Q: One residue stands out at this site, a target aspartate in a short loop between two helical stretches. The target is a halobacterial output domain-containing protein from Natrialbaceae, possibly just one domain of it.

Target: MANGGDTADTSIRTATSQAVVEAVATAEGIPPAELCPPEYEPLHDVIDPEALDALFAPRSHGGPRPGGTVTFTYCGYDVTVETDGTVRLE

Starting nanobody: QVQLQESGGGLVQAGGSLRLSCAASGSISSNNAMGWYRQAPGKQREFVAISIGRGIAIAGSVKGRFTISRDNAKNTVYLQMNSLEPEDTAVYYCNVFRSSRDYWGQGTQVTVSA

Co-folded model of the target and the binder:
């Protein structure tokens, strides 16, 4: 009996960098794939996506996220990534 | 190969200020994450403030008191620590994140007395 075994990979593990792209794309009213040059600056021109993801990665054995925030300007938004991983745009 | 040279640690009274410096030697780009972590006795190492490209990560416990700045021409990051509290006492480690690897300094002791 397969209760969602084919969906074992949950979207809740979305990398922080991808969550930022998705939040901005949503605010712009476009799919994330359309958040691209030349109309939009790529995230990697603003902040190292691997470093951002590593900062919020779970510590050993899935420990809690670090207690801090990340702030930067991207695509005209003031982006804040909160301590729980929530992305806020202003 | 990245080598990190820290300076600026020491003993300071509560309410005081201290400025840490960390110079990186070797090949790093301005987009590499570079900044500070700390570890108090008996606690896990935690990030403090990190310069990531044009962005800044700052720990909630030090927001508004600590400021990070970076001189990319010198591959140097600075941590200005104001309004220091005894709970800020820790070994402060410089860190560079490059090519999915962490590079660490030897650490510098910061001690805040009541």
């Amino acid at each position: 009996m397969a209760n969602g075994g084919d969906t074992a990979d949950t979207s809740i593990r979305t990398a922080t960098s991808q969550a930022v792209v998705e939040a901005v794309a949503t605010a712009e009213g476009i799919p994330p794939a359309e958040l691209c040059p030349p109309e939009y600056e790529p995230l990697h021109d603003v902040i190292d996506p691997e470093a951002l993801d590593a900062l919020f990665a779970p510590r050993s054995h899935g420990g809690p996220r670090p207690g801090g925030t990340v702030t930067f300007t991207y695509c005209g938004y003031d982006v804040t990534v909160e301590t729980d991983g929530t992305v806020r745009l202003e | 190969q990245v080598q990190l040279q820290e300076s600026g640690g020491g003993l300071v009274q509560a309410g005081g200020s201290l400025r840490l410096s960390c110079a990186a030697s070797g090949s790093i780009s301005s987009n590499n994450a570079m900044g500070w972590y700390r570890q108090a006795p008996g606690k896990q190492r935690e990030f403090v403030a990190i310069s990531i490209g044009r962005g800044i990560a700052i720990a909630g416990s030090v927001k508004g008191r600590f400021t990070i700045s970076r001189d990319n021409a010198k591959n140097t990051v600075y941590l200005q620590m104001n309004s220091l509290e005894p709970e800020d006492t820790a070994v402060y480690y410089c860190n560079v994140f490059r090519s999915s690897r962490d590079y660490w300094g030897q650490g510098t002791q910061v001690t805040v007395s009541a």

How do they meet?

A: Every structure and outcome here is computed, and none is measured. With both chains numbered sequentially, that aspartate is D48, and the binder's I52 rests against it and I47. Also in CDR2, R54 hydrogen-bonds to the backbone of target D45 and V46, while I56 and I58 pair backbone to backbone with target T71 and T69. In CDR3, F97 lies on the helix carrying target E50, A51 and A54. Each variant is built on the best design so far, the reference.

Q: Does G55Y+I56T reduce the binder's affinity for the target?

A: Yes, predicted affinity falls sharply, and no reliable pose remains. Binder G55 sits close to target V46, I47, T71 and F72, where a tyrosine ring may not fit. Threonine could in principle keep I56's backbone bond, but the two mutations cannot be separated.

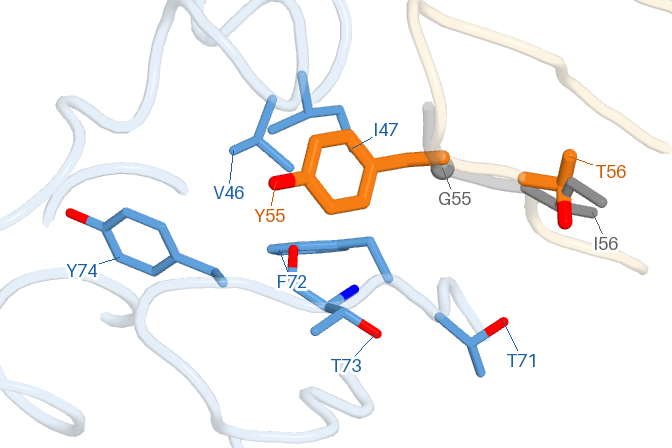
G55Y+I56T laid onto the earlier pose near target V46, I47, T71 and F72, with old side chains gray, new ones orange and target residues blue. Dashes in these pictures mark polar contacts in a single prediction; a bond that most other predictions lack is treated as absent in the text.

Q: Does R54K+F97K bind more tightly than the reference?

A: No, predicted binding is weaker, and the pose is uncertain. Lysine keeps R54's charge but lacks its broad hydrogen-bonding group. At binder position 97, it puts a charge where a ring covered target A51 and A54. Either could matter.

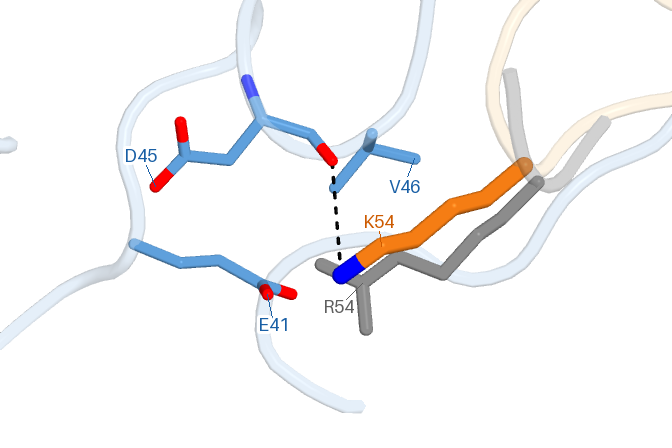
R54K with target E41, D45 and V46.

Q: If R54Y+G55Y+I56N were built, would it beat the reference?

A: Probably not; it should fall far short. The binder has no settled placement. These mutations rewrite the stretch linking target D45 and V46 to T71, and adjacent tyrosines may crowd it.

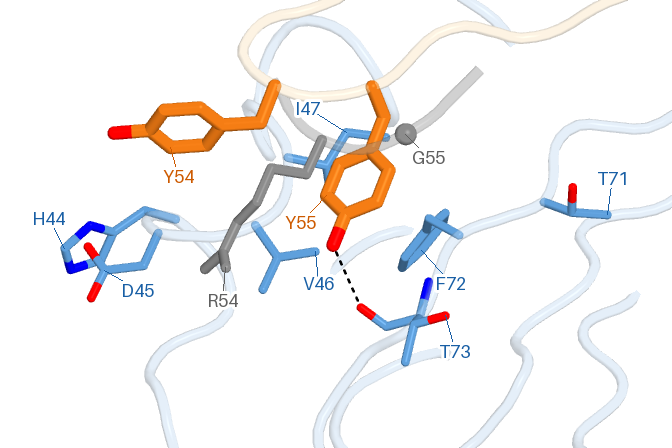
R54Y and G55Y with target D45, V46, I47 and F72.

Q: Where does A33V+G55T belong: stronger binder, weaker binder or no change?

A: Much weaker, by prediction, with no dependable pose. Binder A33 in CDR1 only grazes target A51, and G55 also makes light contact. Both gain branched side chains, and light contact need not mean spare room.

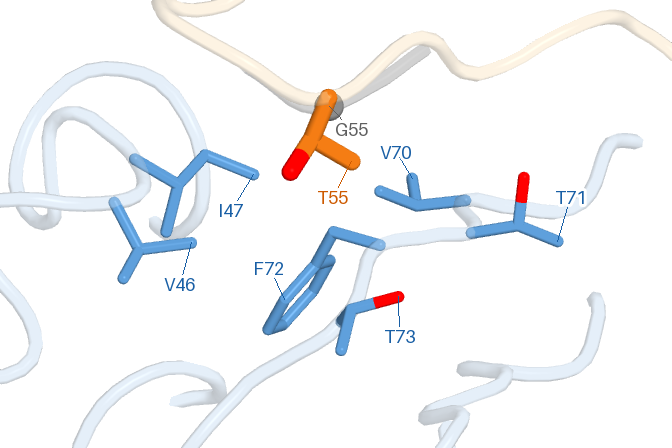
G55T laid onto the earlier pose near target V46, I47, T71 and F72.

Q: Does N32R+A57G+R98K lower affinity?

A: No, predicted affinity rises, and this becomes the reference. Binder N32 only brushed target D48, whereas the longer, positive R32 forms a salt bridge with it. G57 gives up A57's packing on target V70, and position 98 has no lasting contact either way. The salt bridge is a plausible cause, though it is not isolated.

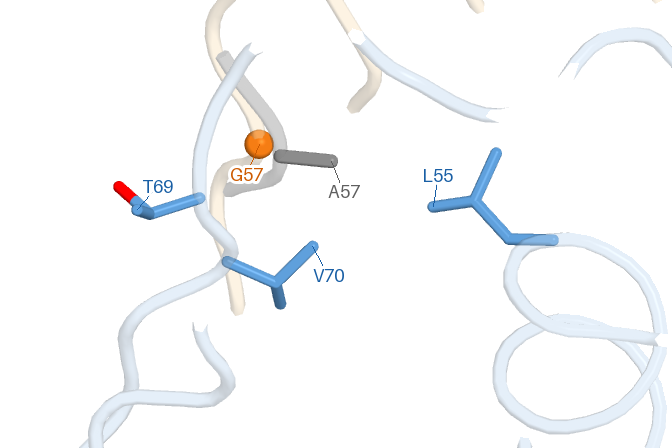
A57G with target L55, T69 and V70.

Q: Is G55L+S99Y a tighter binder than the reference?

A: No, it is modelled as far weaker, without a credible pose. Binder S99 in CDR3 only skims target E50, so tyrosine adds much bulk there. Leucine could suit the hydrophobic target I47 and F72 chemically, but the space beside G55 may be too small.

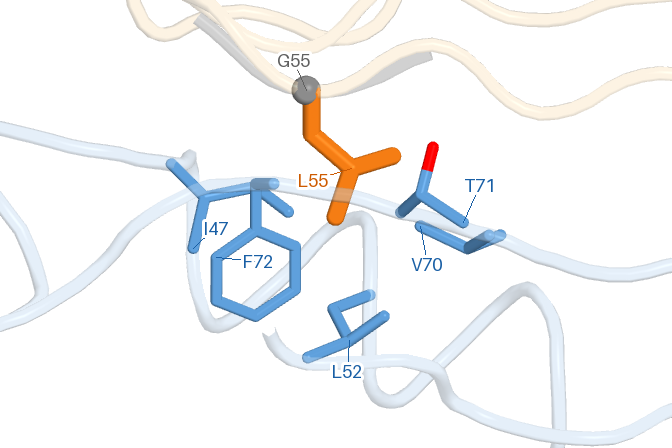
G55L laid onto the earlier pose near target I47, V70 and F72.

Q: Would G53L+G57Y+F97Y outdo the reference?

A: Probably not; the prediction is far poorer and the placement unclear. Large side chains replace binder G53, beside target V46 and I47, and G57, beside T69 and V70. F97 also gains a hydroxyl. Crowding or lost glycine flexibility could explain it.

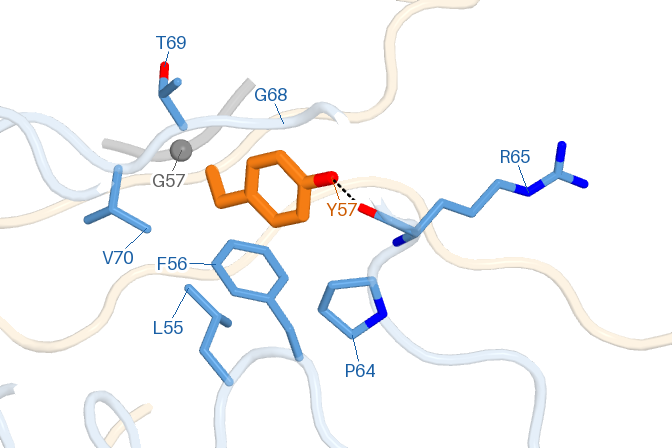
G57Y with target L55, G68, T69 and V70.

Q: Which bin takes I52E+R54S+I58L: stronger, weaker or unchanged?

A: Far weaker in the prediction, which finds no firm pose. In this reference, binder I52 nestles against target I47, A51 and L52, a poor setting for a negative charge, especially near D48. Binder R54 now forms a salt bridge with target E41, which serine cannot replace. I58L is chemically milder.

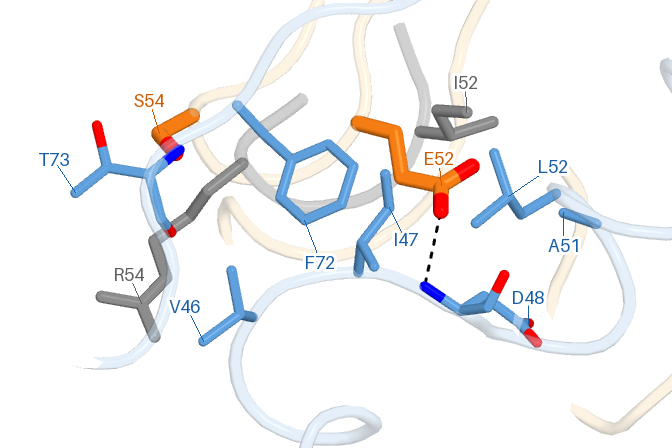
I52E and R54S with target V46, I47, D48, A51 and L52.

Q: Does A33Q+G55A cost affinity?

A: Yes, computed affinity drops steeply and the pose becomes unreliable. Glutamine is a long replacement beside target A51, while G55A adds only a methyl. Every variant replacing binder G55 has lost its pose, suggesting very tight space or a backbone shape that needs glycine, though each carries other mutations.

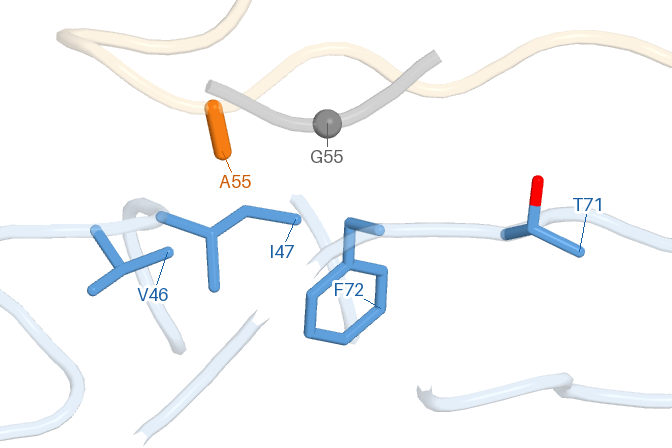
G55A with target V46, I47, T71 and F72.

Q: Does G53N+R54G hold the target more tightly?

A: No, binding is expected to be much weaker, with no clear docking. Removing the binder's R54 side chain rules out its salt bridge to target E41 and its packing on V46. Asparagine at 53 may also disturb the neighboring backbone.

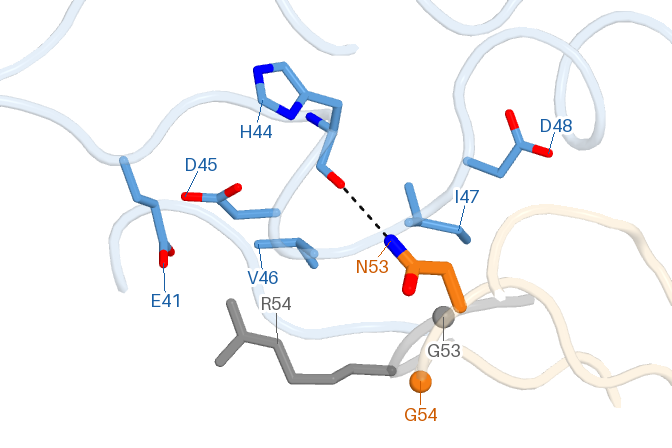
G53N and R54G with target E41, D45, V46 and I47.

Q: Supposing R32D+R54S+G57I were made, would it beat the reference?

A: Probably not; it is predicted to trail badly, with its position unresolved. The binder loses the arginines that pair with target D48 and E41, and D32 could repel D48. Isoleucine also adds bulk beside target V70.

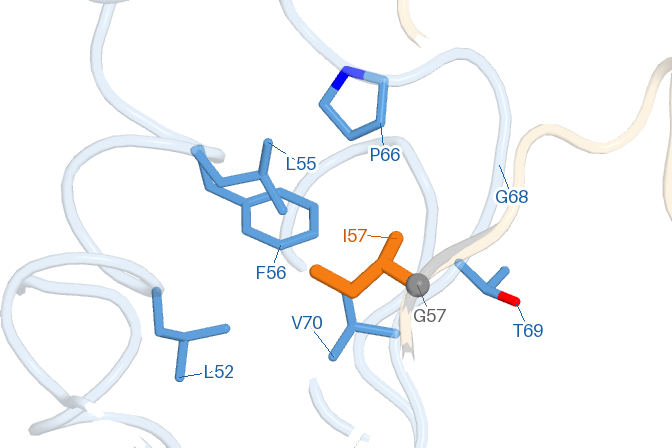
G57I laid onto the earlier pose near target L55, T69 and V70.

Q: Is N31S+F97S+S99K stronger, weaker or unchanged?

A: Much weaker, as modelled. Binder S97 loses the ring's packing on target E50, A51 and A54, and K99 makes no lasting contact despite the nearby negative E50. In CDR1, N31 grazed target H44 and D48, while S31 grazes only D48. The missing ring is the likeliest cause.

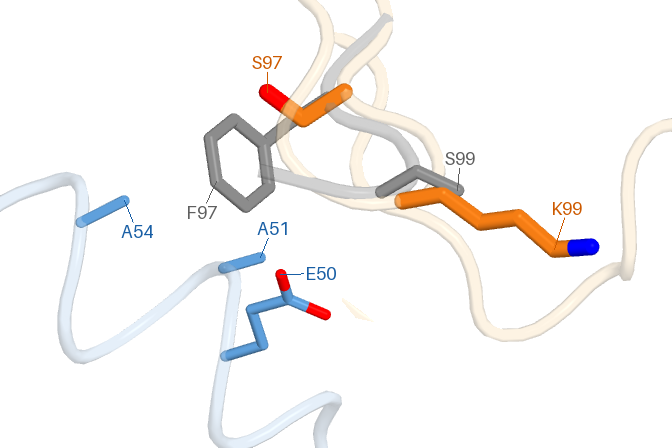
F97S and S99K with target E50, A51 and A54.

Q: Does G57Y+D102N reduce affinity?

A: Yes, predicted affinity decreases. Binder Y57 does find room, lying against target L55, G68, T69 and V70. Binder I52 trades target L52 for D48 and L55, framework Y37 leaves target P64, and N102 loses D102's faint touch on target G63. The contacts do not clearly explain the decline, but added packing is no guarantee of improvement.

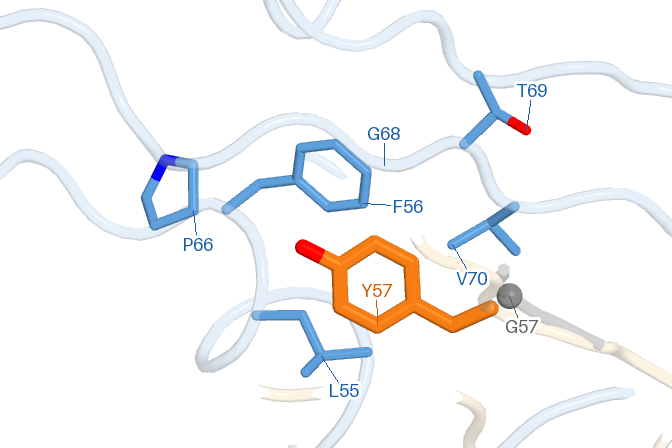
G57Y with target L55, G68, T69 and V70.

Q: Does I52V+R54Y+S100R bind more tightly?

A: No, computed binding is far weaker, and no pose is trustworthy. Valine shortens the binder's reach toward target I47, A51 and L52, and tyrosine cannot form R54's salt bridge. Arginine might seem suited to target E50, but it replaces a serine already hydrogen-bonded there.

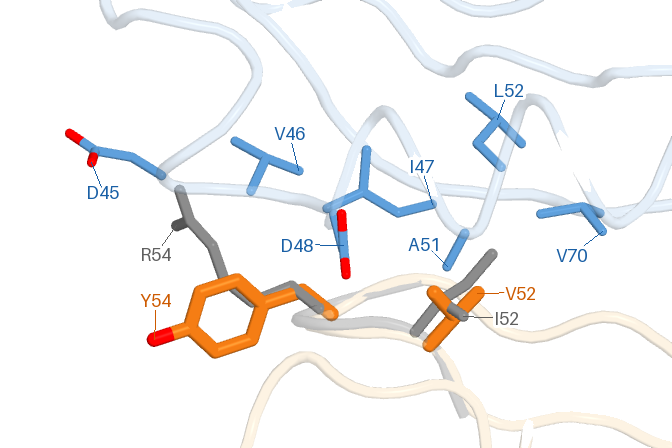
I52V and R54Y with target D45, V46, I47, A51 and L52.

Q: Would A33T+I52V+S99T come out ahead?

A: Probably not; it should land far behind. Binder T33 gains a hydrogen bond to target D48 and packs against A51, but R32's salt bridge to D48 disappears. V52 keeps target I47 while losing A51 and L52, T99 leaves E50, and binder Y37 leaves P64. The new bond seems poor compensation for the lost charge pair and hydrophobic packing.

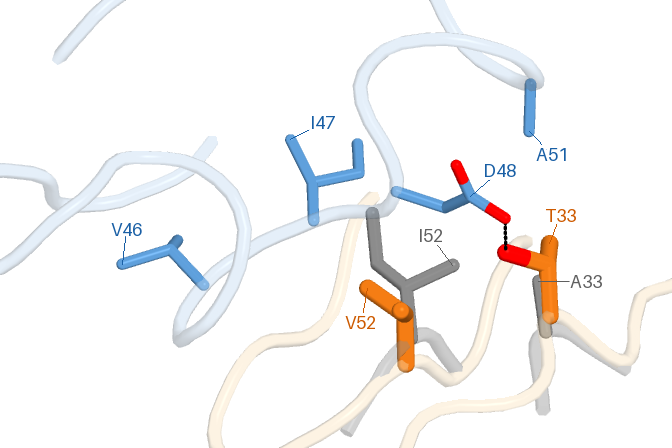
I52V and A33T, with the old binder laid onto the new pose, near target I47, D48 and A51.

Q: How does I56Q+I58Y sort: stronger, weaker or no change?

A: Stronger, by prediction, so it becomes the reference. Both positions keep their backbone bonds to the target strand, and Q56 adds a hydrogen bond to T71 that isoleucine's side chain cannot make. Binder A33 gains a backbone hydrogen bond to target D48, and both A33 and I52 now pack against it. Binder Y37, F47 and F97 lose packing on target P64, P66 and A51, respectively. The polar match to T71 may help, but Y58's share is unknown.

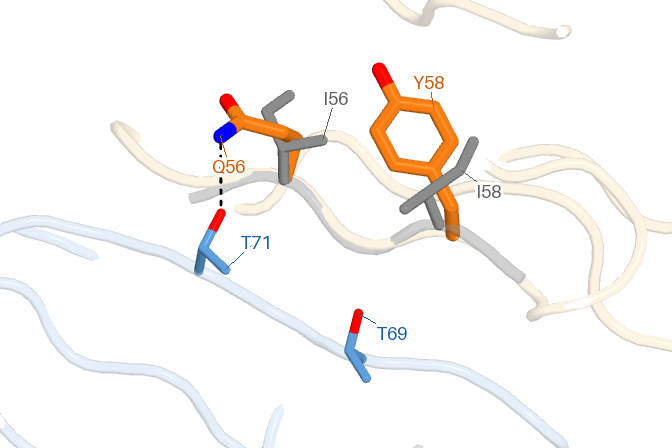
I56Q and I58Y with target T69 and T71.

Q: Does F97L+S100R lessen affinity?

A: Yes, modelled affinity declines. Binder F97 covered target E50 and A54, whereas the smaller leucine reaches only A54. S100 has only a slight touch on E50 in this reference, and R100 finds no steady partner. Binder N31 also loses its hydrogen bond to the backbone of target H44. Reduced coverage of the helix may contribute.

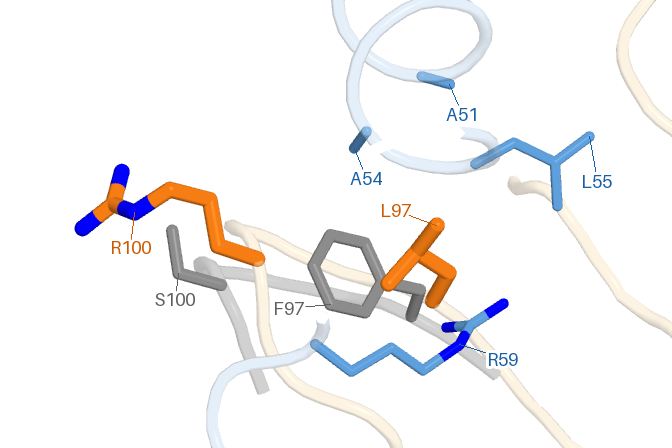
F97L and S100R, with the old binder laid onto the new pose, near target A51, A54, L55 and R59.

Q: Which design is best overall?

A: The one carrying N32R+A57G+R98K and I56Q+I58Y. It is predicted to bind far better than the start, with moderate confidence in its interface.

Final nanobody: QVQLQESGGGLVQAGGSLRLSCAASGSISSNRAMGWYRQAPGKQREFVAISIGRGQGYAGSVKGRFTISRDNAKNTVYLQMNSLEPEDTAVYYCNVFKSSRDYWGQGTQVTVSA

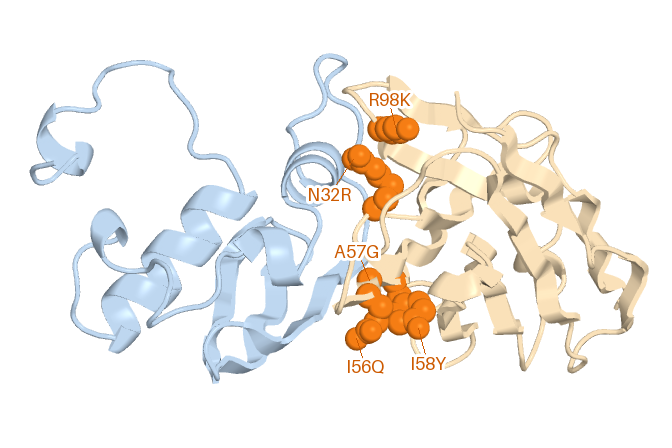
The final complex, with the target pale blue, the binder pale orange and side chains that differ from the start as orange spheres.

Q: What does this target want from a binder?

A: The predictions favor arginines at binder positions 32 and 54, facing target D48 and E41, with N31 and R54 also bonding to the target backbone from H44 to V46. They favor isoleucine at 52 against target I47, A51 and L52, and phenylalanine at 97 over E50 and A54. Along the target strand, they favor backbone pairing from binder 56 and 58, with Q56 adding a polar contact to T71.

They disfavor replacing binder G53 or G55, enlarging 33 or 57, shrinking or charging 52 or 97, and giving up either arginine. Adding positive charge at 99 or 100 shows no benefit. Because every variant combines mutations, these preferences remain inferences.